Biochemist: The target is phycocyanobilin lyase subunit beta from Nostocales.

Target sequence: MINVQTDITLDQLVFLSVESLIEAYHTCPNQNIQARIIRILAELGDDLALDLLVDVVGVEVANHCQGNVRRVAARGLEQMVISTTDPEKRKKAIDKLSWALLNAEDWALRYAAAVSLGGIATKEINTILVQAMTQESDRVVKERIRMILNV

Starting minibinder sequence: MTKEEKIAEFTYAIAIGGPDQIIASQLLQVLEAFGGKFKSGDEAVKYQVKEYKKYNPDADEEELELASALTAKAIDVLIEDYPDNPLVKALRN

Predicted structure:
Amino acid sequence: MINVQTDITLDQLVFLSVESLIEAYHTCPNQNIQARIIRILAELGDDLALDLLVDVVGVEVANHCQGNVRRVAARGLEQMVISTTDPEKRKKAIDKLSWALLNAEDWALRYAAAVSLGGIATKEINTILVQAMTQESDRVVKERIRMILNV
Amino acid sequence: MTKEEKIAEFTYAIAIGGPDQIIASQLLQVLEAFGGKFKSGDEAVKYQVKEYKKYNPDADEEELELASALTAKAIDVLIEDYPDNPLVKALRN
């Protein structure tokens, strides 16, 4: 167990390597620092963070003071789908976002998944978005899917 | 508490992505301070996102979109929890 990361301030995070940021996420109990780490990793787009972002998106009920962190992680997965040449990484990211859109109990996670999938914008993705729109009962999420599909 | 202080508390709740019930409670206090000036839910959302940008001038489009979605959800919570409140009934329009 590495304890150095528990004392890191928000300002110091931008100087850490991707590997150090991932380690800090798992060892730091401060949810504000964890959320900032996810924002940094999503912006960097380094494929080393793929599994962490997939896990963050997959949390159904996060007791997290920064409830918006899952949307940021989903944007990170979207950027990785656009930038990666690795078909297995692309599939993993799309599969997680599709799962979240169709299966998450939390409306905010379904909302975030829809926005991220809409940014990828392939025919396969549009089929998933149409399916999601037909089953979605939350009006905020449904209206967002409708806007993404331009219907 | 002043009108501006109530707006500031609501925008803070939005910025951290707080629980839906807390955001809704803060929105109700804003509605009370305005005395029923909003004629629809869309009008209330547009106003609150404009106020959010004043308190968060560096907010990008994604952050403003989130603020809009969280406000719209807060309206849904208020409609469900306080269906007979005149200030809330106006938001159904």
């Amino acid at each position: 167990m590495i304890n150095v990361q528990t004392d890191i301030t928000l300002d110091q995070l931008v100087f850490l390597s991707v590997e150090s940021l991932i380690e800090a996420y798992h060892t730091c109990p401060n949810q504000n620092i964890q959320a900032r780490i996810i924002r940094i990793l999503a912006e960097l787009g380094d494929d080393l963070a793929l599994d962490l972002l997939v896990d963050v998106v997959g949390v159904e009920v996060a007791n997290h003071c920064q409830g918006n962190v899952r949307r940021v992680a989903a944007r990170g997965l979207e950027q990785m789908v656009i930038s990666t040449t690795d078909p297995e990484k692309r599939k993993k990211a799309i599969d997680k976002l599709s799962w979240a859109l169709l299966n998450a109990e939390d409306w905010a996670l379904r909302y975030a998944a829809a926005v991220s999938l809409g940014g990828i914008a392939t025919k396969e993705i549009n089929t998933i978005l149409v399916q999601a729109m037909t089953q979605e009962s939350d009006r905020v999420v449904k209206e967002r899917i409708r806007m993404i599909l331009n219907v | 508490m002043t009108k501006e202080e109530k707006i500031a508390e609501f925008t803070y709740a939005i910025a951290i992505g707080g629980p839906d019930q807390i955001i809704a409670s803060q929105l109700l206090q804003v509605l009370e301070a305005f005395g029923g000036k909003f004629k629809s839910g869309d009008e209330a959302v547009k106003y609150q996102v404009k106020e959010y940008k004043k308190y968060n001038p560096d907010a990008d489009e994604e952050e403003l979109e989130l603020a809009s979605a969280l406000t719209a959800k807060a309206i849904d919570v208020l409609i469900e929890d306080y269906p007979d409140n005149p200030l809330v009934k106006a938001l159904r329009n």

All structures and effects on binding discussed here are computed predictions, not measurements.

What happens when the binder's lysine 73 is changed to valine?

Structural biologist: The mutant ranks far lower than the starting design. Lys73, in helix 4, lies against the target's Trp107 and forms a salt bridge with its Asp138. Valine is short and uncharged, so it probably can do neither job, although the mutant cannot be placed reliably on the target.

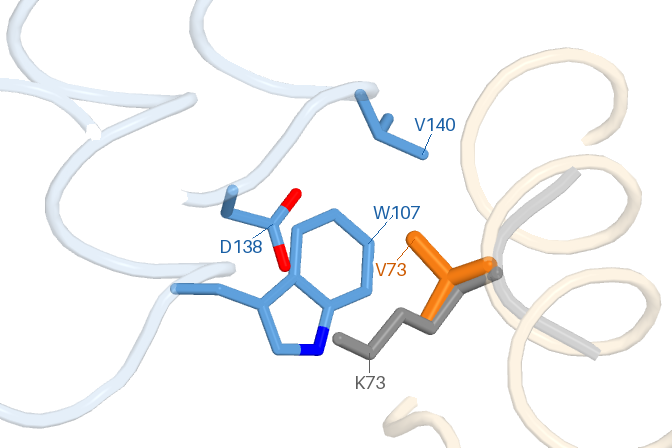
Lysine 73 to valine, overlaid on the starting pose, with the old side chain gray, the new one orange, and target residues Trp107, Asp138 and Val140 blue. In every panel, a dashed line is a polar contact in that particular model; a bond that most other predictions lack is treated as absent in the text.

Biochemist: What about aspartate 20 to methionine, in the binder's helix 2?

Structural biologist: Predicted affinity decreases, so the starting design remains the incumbent, the best so far. Asp20 hydrogen-bonds to the target's Trp107, and methionine is a poor substitute as an acceptor. That may explain the drop, but the mutant's pose is too uncertain to read.

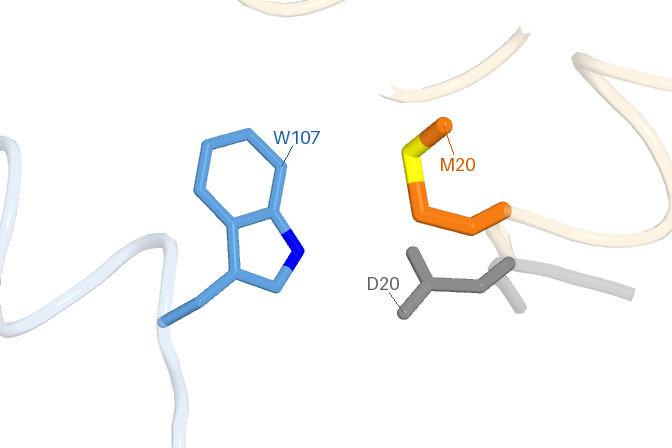
Aspartate 20 to methionine, with the target's Trp107.

Biochemist: And glutamate 65 to aspartate, in helix 4?

Structural biologist: This ranks much higher and becomes the incumbent. Glu65 forms a salt bridge with the target's Arg144. Aspartate keeps it while also packing against and hydrogen-bonding to the target's Tyr111. Elsewhere, the backbone of binder Ile14 gains a hydrogen bond to target Asn68. An acid shorter by one methylene seems to let the binder sit more snugly.

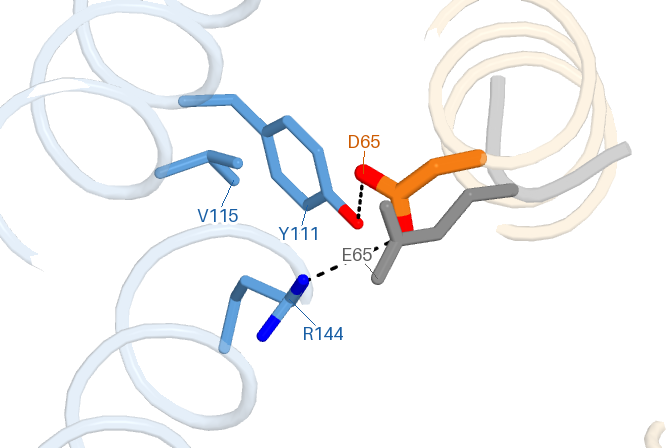
Glutamate 65 to aspartate, with the target's Tyr111, Val115 and Arg144.

Biochemist: With Asp65 in place, what does glutamate 63 to aspartate do?

Structural biologist: Predicted affinity increases, and this replacement is carried forward too. Glu63, also in helix 4, only grazes the target's Arg39, whereas aspartate forms salt bridges with both Arg39 and Arg75 of the target. The charge is unchanged, so the gain probably comes from where the carboxylate is held.

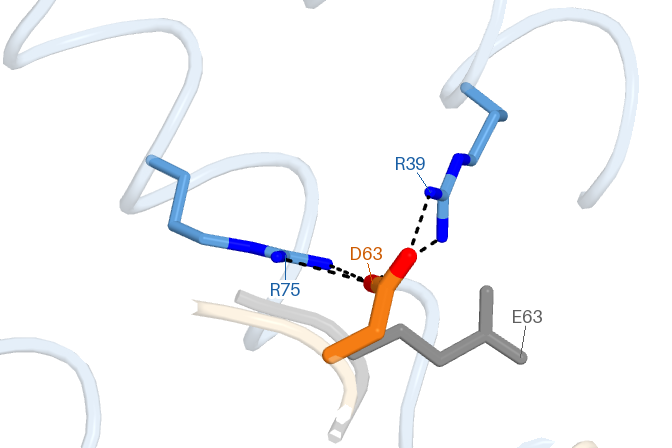
Glutamate 63 to aspartate, beside target residues Arg39 and Arg75.

Biochemist: How does aspartate 20 to glutamate compare with that incumbent?

Structural biologist: It ranks far lower. In the incumbent, Asp20 both hydrogen-bonds to the target's Trp107 and rests against it. Glutamate keeps the bond but loses the packing, which suggests that an acceptor alone is insufficient and that side-chain length matters.

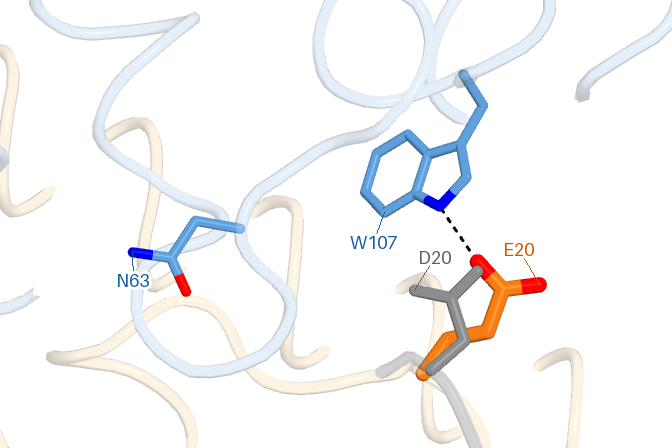
Aspartate 20 to glutamate, with the target's Asn63 and Trp107.

Biochemist: And aspartate 20 to isoleucine?

Structural biologist: Predicted affinity decreases sharply. Isoleucine's side chain cannot hydrogen-bond to the target's Trp107 and hardly reaches it, so both of aspartate's interactions go. Binder Lys73 picks up a contact with target Val140, apparently too little to compensate.

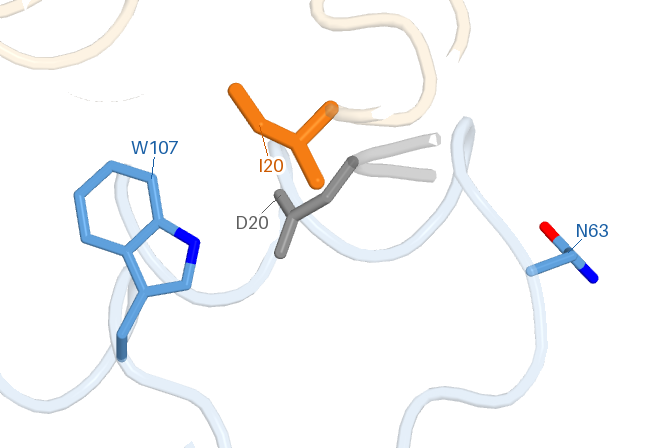
Aspartate 20 to isoleucine, near target residues Asn63 and Trp107.

Biochemist: What about proline 19 to threonine, in the binder loop just before it?

Structural biologist: That mutant ranks lower. Pro19 rests on the target's His64, while threonine finds no lasting partner. The backbones of binder Ile16 and Gly17 also lose their hydrogen bonds to target Gly67, and binder Ile14 loses its bond to target Asn68. Proline's rigid ring may hold this whole stretch in shape.

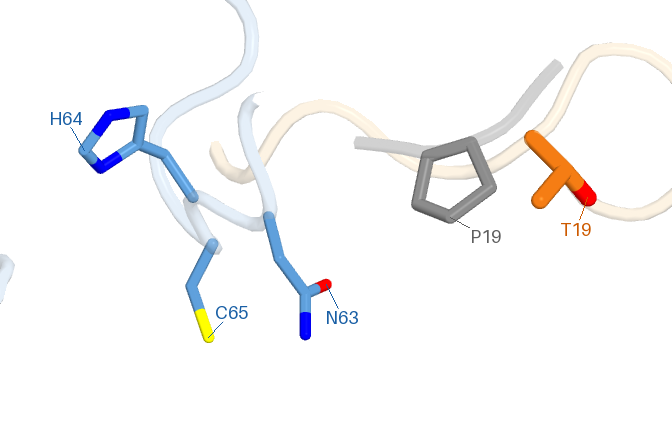
Proline 19 to threonine, with the target's Asn63, His64 and Cys65.

Biochemist: Back in helix 4, how does glutamate 62 to phenylalanine fare?

Structural biologist: It ranks higher, and Phe62 joins Asp63 and Asp65 in the incumbent. Glu62 lies against the target's Arg75 and pairs with its charge, but is also close to the target's negative Glu78. Phenylalanine nestles among target Arg71, Val72, Arg75 and Ala112. Arginines offer a ring plenty of surface, and this broader packing, with relief of the repulsion, plausibly outweighs losing the salt bridges from both binder Glu62 and Asp63 to Arg75.

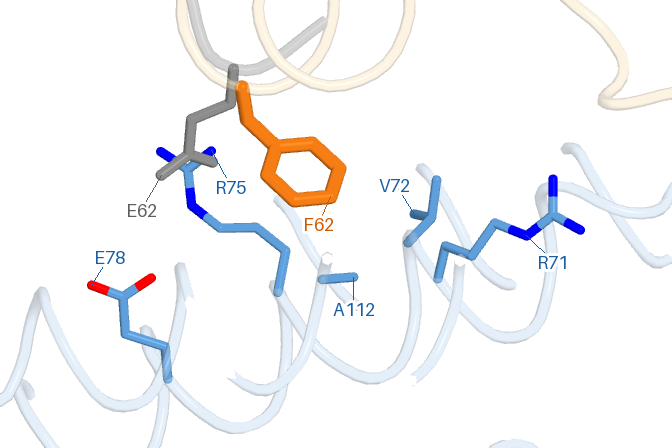
Glutamate 62 to phenylalanine, among target residues Arg71, Val72, Arg75, Glu78 and Ala112.

Biochemist: What does aspartate 76 to glutamate do, further along that helix?

Structural biologist: Predicted affinity is about the same, so the incumbent stays. Either acid forms a salt bridge with the target's Arg139. Glutamate also comes near the like charge of target Asp138, with no evident net cost.

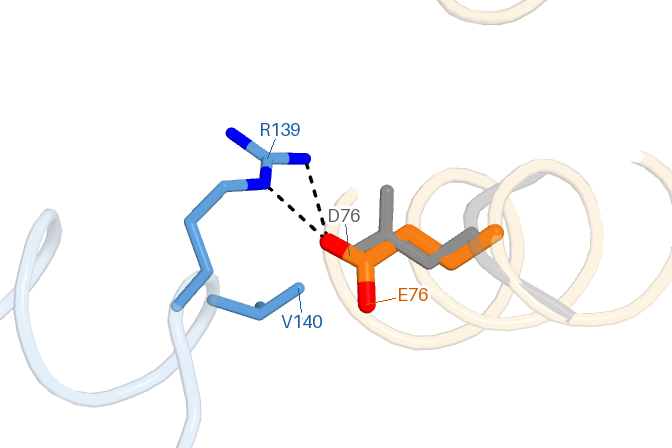
Aspartate 76 to glutamate, with the target's Arg139 and Val140.

Biochemist: And glycine 17 to serine, in the binder's loop?

Structural biologist: Predicted affinity decreases. Gly17 bonds backbone to backbone with the target's Gly67. Serine instead touches target Asn68 and hydrogen-bonds to target Arg71, and binder Leu66 gains contact with target Tyr111. However, the backbone bonds from binder Ile14 and Ile16 to the target's Gly67–Asn68 segment disappear. A side chain here seems to disturb a pairing worth more than the new contacts.

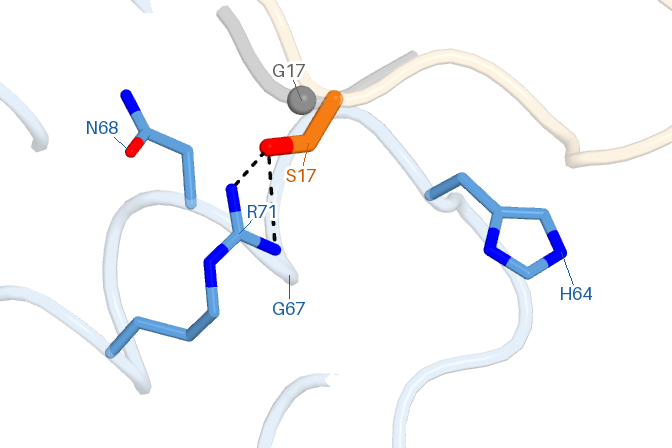
Glycine 17 to serine, with target residues His64, Gly67, Asn68 and Arg71.

Biochemist: How about leucine 66 to methionine, in helix 4?

Structural biologist: It ranks about level with the incumbent and is not kept. Leucine leans on the target's Arg71, and methionine additionally reaches its Ala108, Tyr111 and Ala112. Meanwhile, binder Ile14 and Gly17 lose their backbone hydrogen bonds to the target, so gains and losses may cancel.

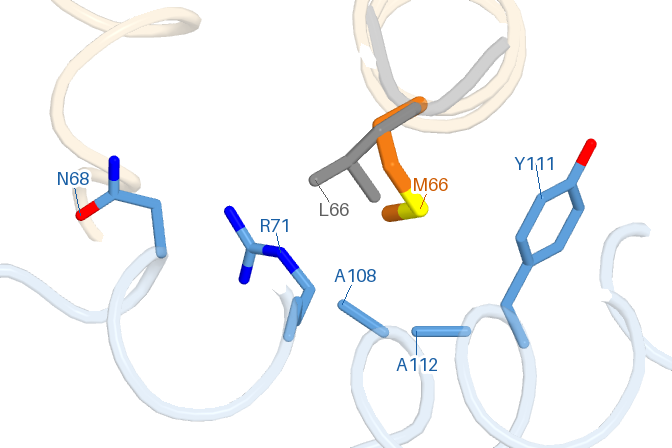
Leucine 66 to methionine, among the target's Asn68, Arg71, Ala108, Tyr111 and Ala112.

Biochemist: What follows from changing the binder's aspartate 65 to leucine?

Structural biologist: A large decrease in predicted affinity. The salt bridge to target Arg144 and the packing against target Tyr111 go, leaving a backbone hydrogen bond to that tyrosine. Binder Ile14 and Gly17 lose their backbone bonds too, though binder Phe62 gains contact with target Val115. Taken with the glutamate result, this position appears to need both negative charge and a short reach.

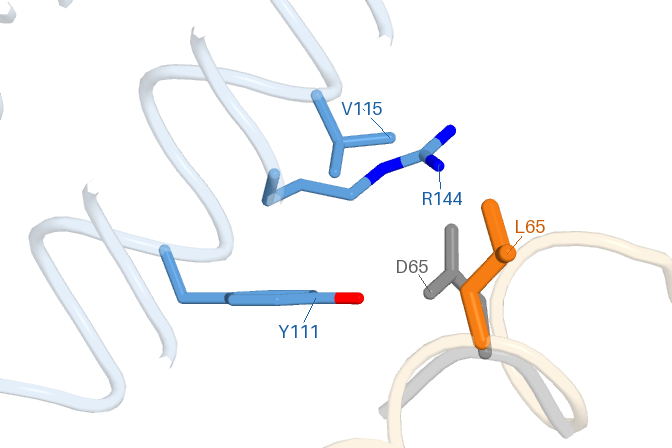
Aspartate 65 to leucine, with target residues Tyr111, Val115 and Arg144.

Biochemist: And aspartate 60 to tryptophan, in the loop before the binder's helix 4?

Structural biologist: The mutant ranks lower. Asp60 only brushes the target's Arg75, while tryptophan settles against its Glu43. Binder Phe62 loses contact with target Arg71, and binder Ile16 and Gly17 lose backbone bonds to target Asn68 and Gly67, respectively. Accommodating the bulky ring may shift the binder.

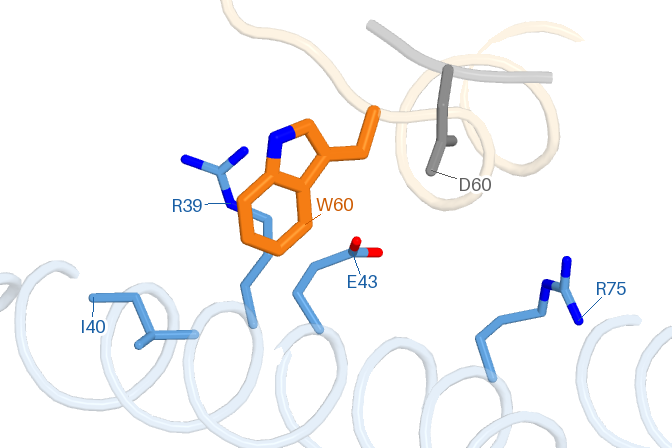
Aspartate 60 to tryptophan, with the target's Arg39, Ile40, Glu43 and Arg75.

Biochemist: What about threonine 11 to valine, in the binder's helix 1?

Structural biologist: The ranking is essentially unchanged, and threonine stays. Neither side chain has a stable contact with the target, which fits the indifference. Binder Phe62 gains contact with target Val115, without apparent benefit.

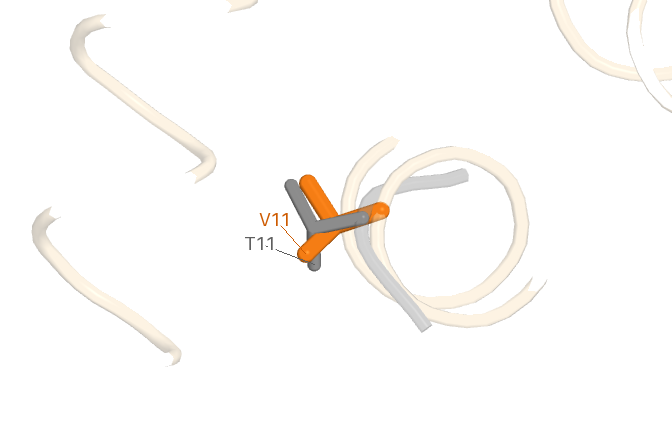
Threonine 11 to valine, with no target residue close enough to be drawn.

Biochemist: How does the binder take aspartate 20 to leucine?

Structural biologist: It ranks far lower. Like isoleucine, leucine gives up the hydrogen bond and scarcely meets the target's Trp107. Binder Ile14, Ile16 and Gly17 also lose backbone bonds. New contacts from binder Phe62, Leu66 and Lys73 to target Val115, Tyr111 and Val140, respectively, do not rescue it. Every replacement at position 20 is consistent with a need for a compact hydrogen-bond acceptor.

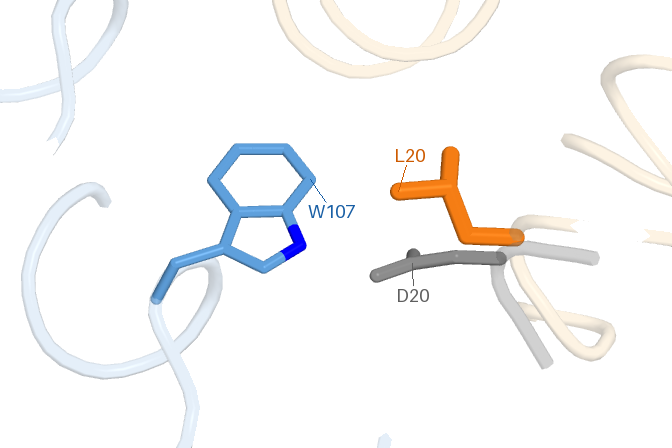
Aspartate 20 to leucine, beside the target's Trp107.

Biochemist: And isoleucine 14 to valine, in helix 1?

Structural biologist: Predicted affinity holds steady, and the incumbent keeps isoleucine. Both residues hydrogen-bond to the target's Asn68 through the backbone, which is probably why trimming the side chain matters little.

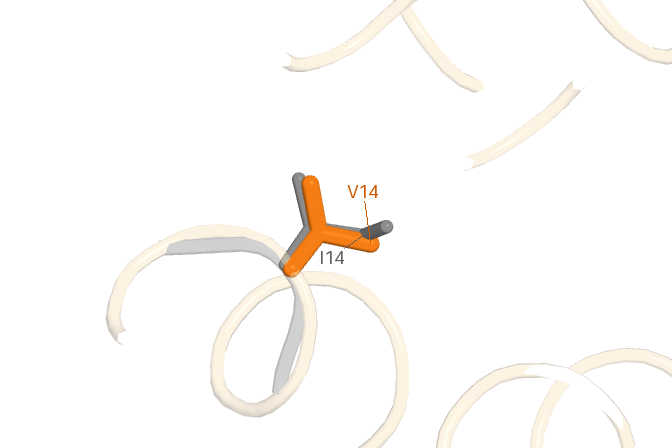
Isoleucine 14 to valine, with no target residue near enough to appear.

Biochemist: What does lysine 73 to methionine do to the binder?

Structural biologist: Predicted affinity decreases greatly. Lysine's packing against target Trp107 and salt bridge to target Asp138 give way to a complex too uncertain to interpret. Methionine has much of lysine's length but, like valine, no charge, so the positive charge is likely important.

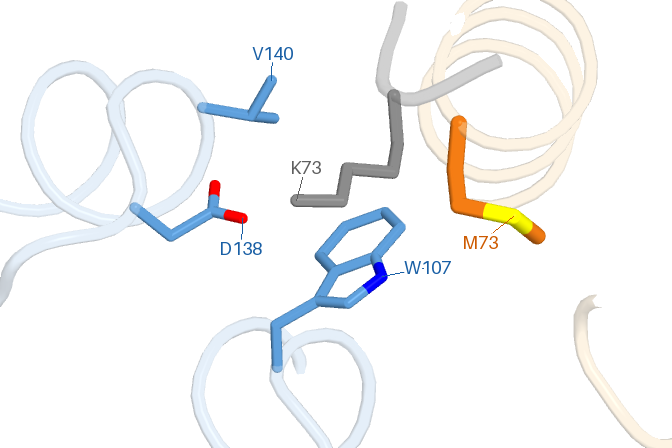
Lysine 73 to methionine, with target residues Trp107, Asp138 and Val140.

Biochemist: And aspartate 76 to glutamine?

Structural biologist: It ranks about the same, leaving the incumbent in place. The salt bridge with target Arg139 goes, and glutamine merely skims the target's Asp138, Arg139 and Val140. The contacts do not explain why that loss is tolerated; the bridge may simply contribute little.

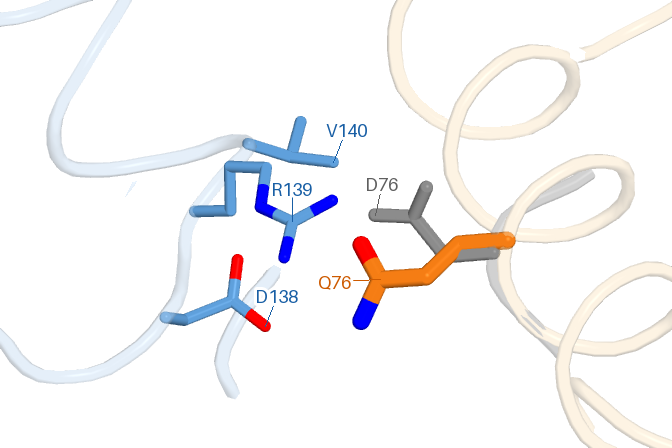
Aspartate 76 to glutamine, with the target's Asp138, Arg139 and Val140.

Biochemist: Which design is the best overall?

Structural biologist: The incumbent carrying glutamate 62 to phenylalanine, glutamate 63 to aspartate and glutamate 65 to aspartate. It ranks far higher than the start, and its interface is predicted with confidence.

Its sequence is: MTKEEKIAEFTYAIAIGGPDQIIASQLLQVLEAFGGKFKSGDEAVKYQVKEYKKYNPDADEFDLDLASALTAKAIDVLIEDYPDNPLVKALRN

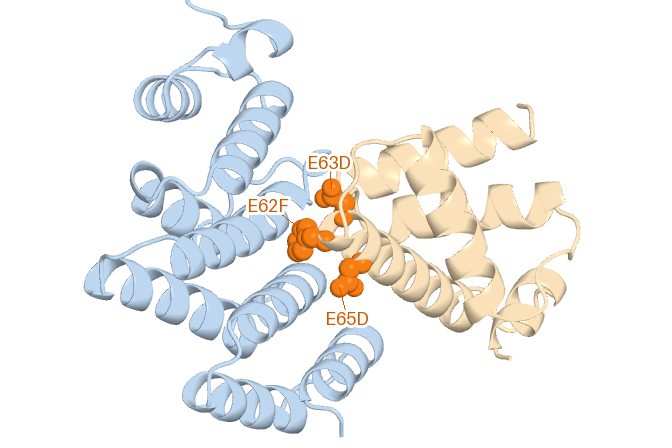
The whole final complex, with the target pale blue, the binder pale orange and the side chains that differ from the start as orange spheres.

Biochemist: So what does this target want from a binder?

Structural biologist: Along the binder's helix 4, the predictions favor phenylalanine at 62 against target Arg71, Val72, Arg75 and Ala112, a short acid at 63 for target Arg39, and another at 65 for target Tyr111 and Arg144. They favor lysine at 73, spanning target Trp107 and Asp138, with aspartate at 20 meeting the same tryptophan from helix 2. Binder Ala69, Leu70 and Ala72 add nonpolar packing, though no mutant tests them.

They also favor backbone hydrogen bonds from binder residues 14 to 17 to target Gly67 and Asn68, apparently supported by glycine at 17 and proline at 19. Binder positions 11, 14, 66 and 76 tolerate the modest replacements tried.

The predictions argue against removing the charge at 65 or 73, using a longer acid or a hydrophobic residue at 20, replacing the loop's glycine or proline, and putting tryptophan at 60. Extra contacts bring no predicted gain in these mutants when they come at the expense of the backbone pairing.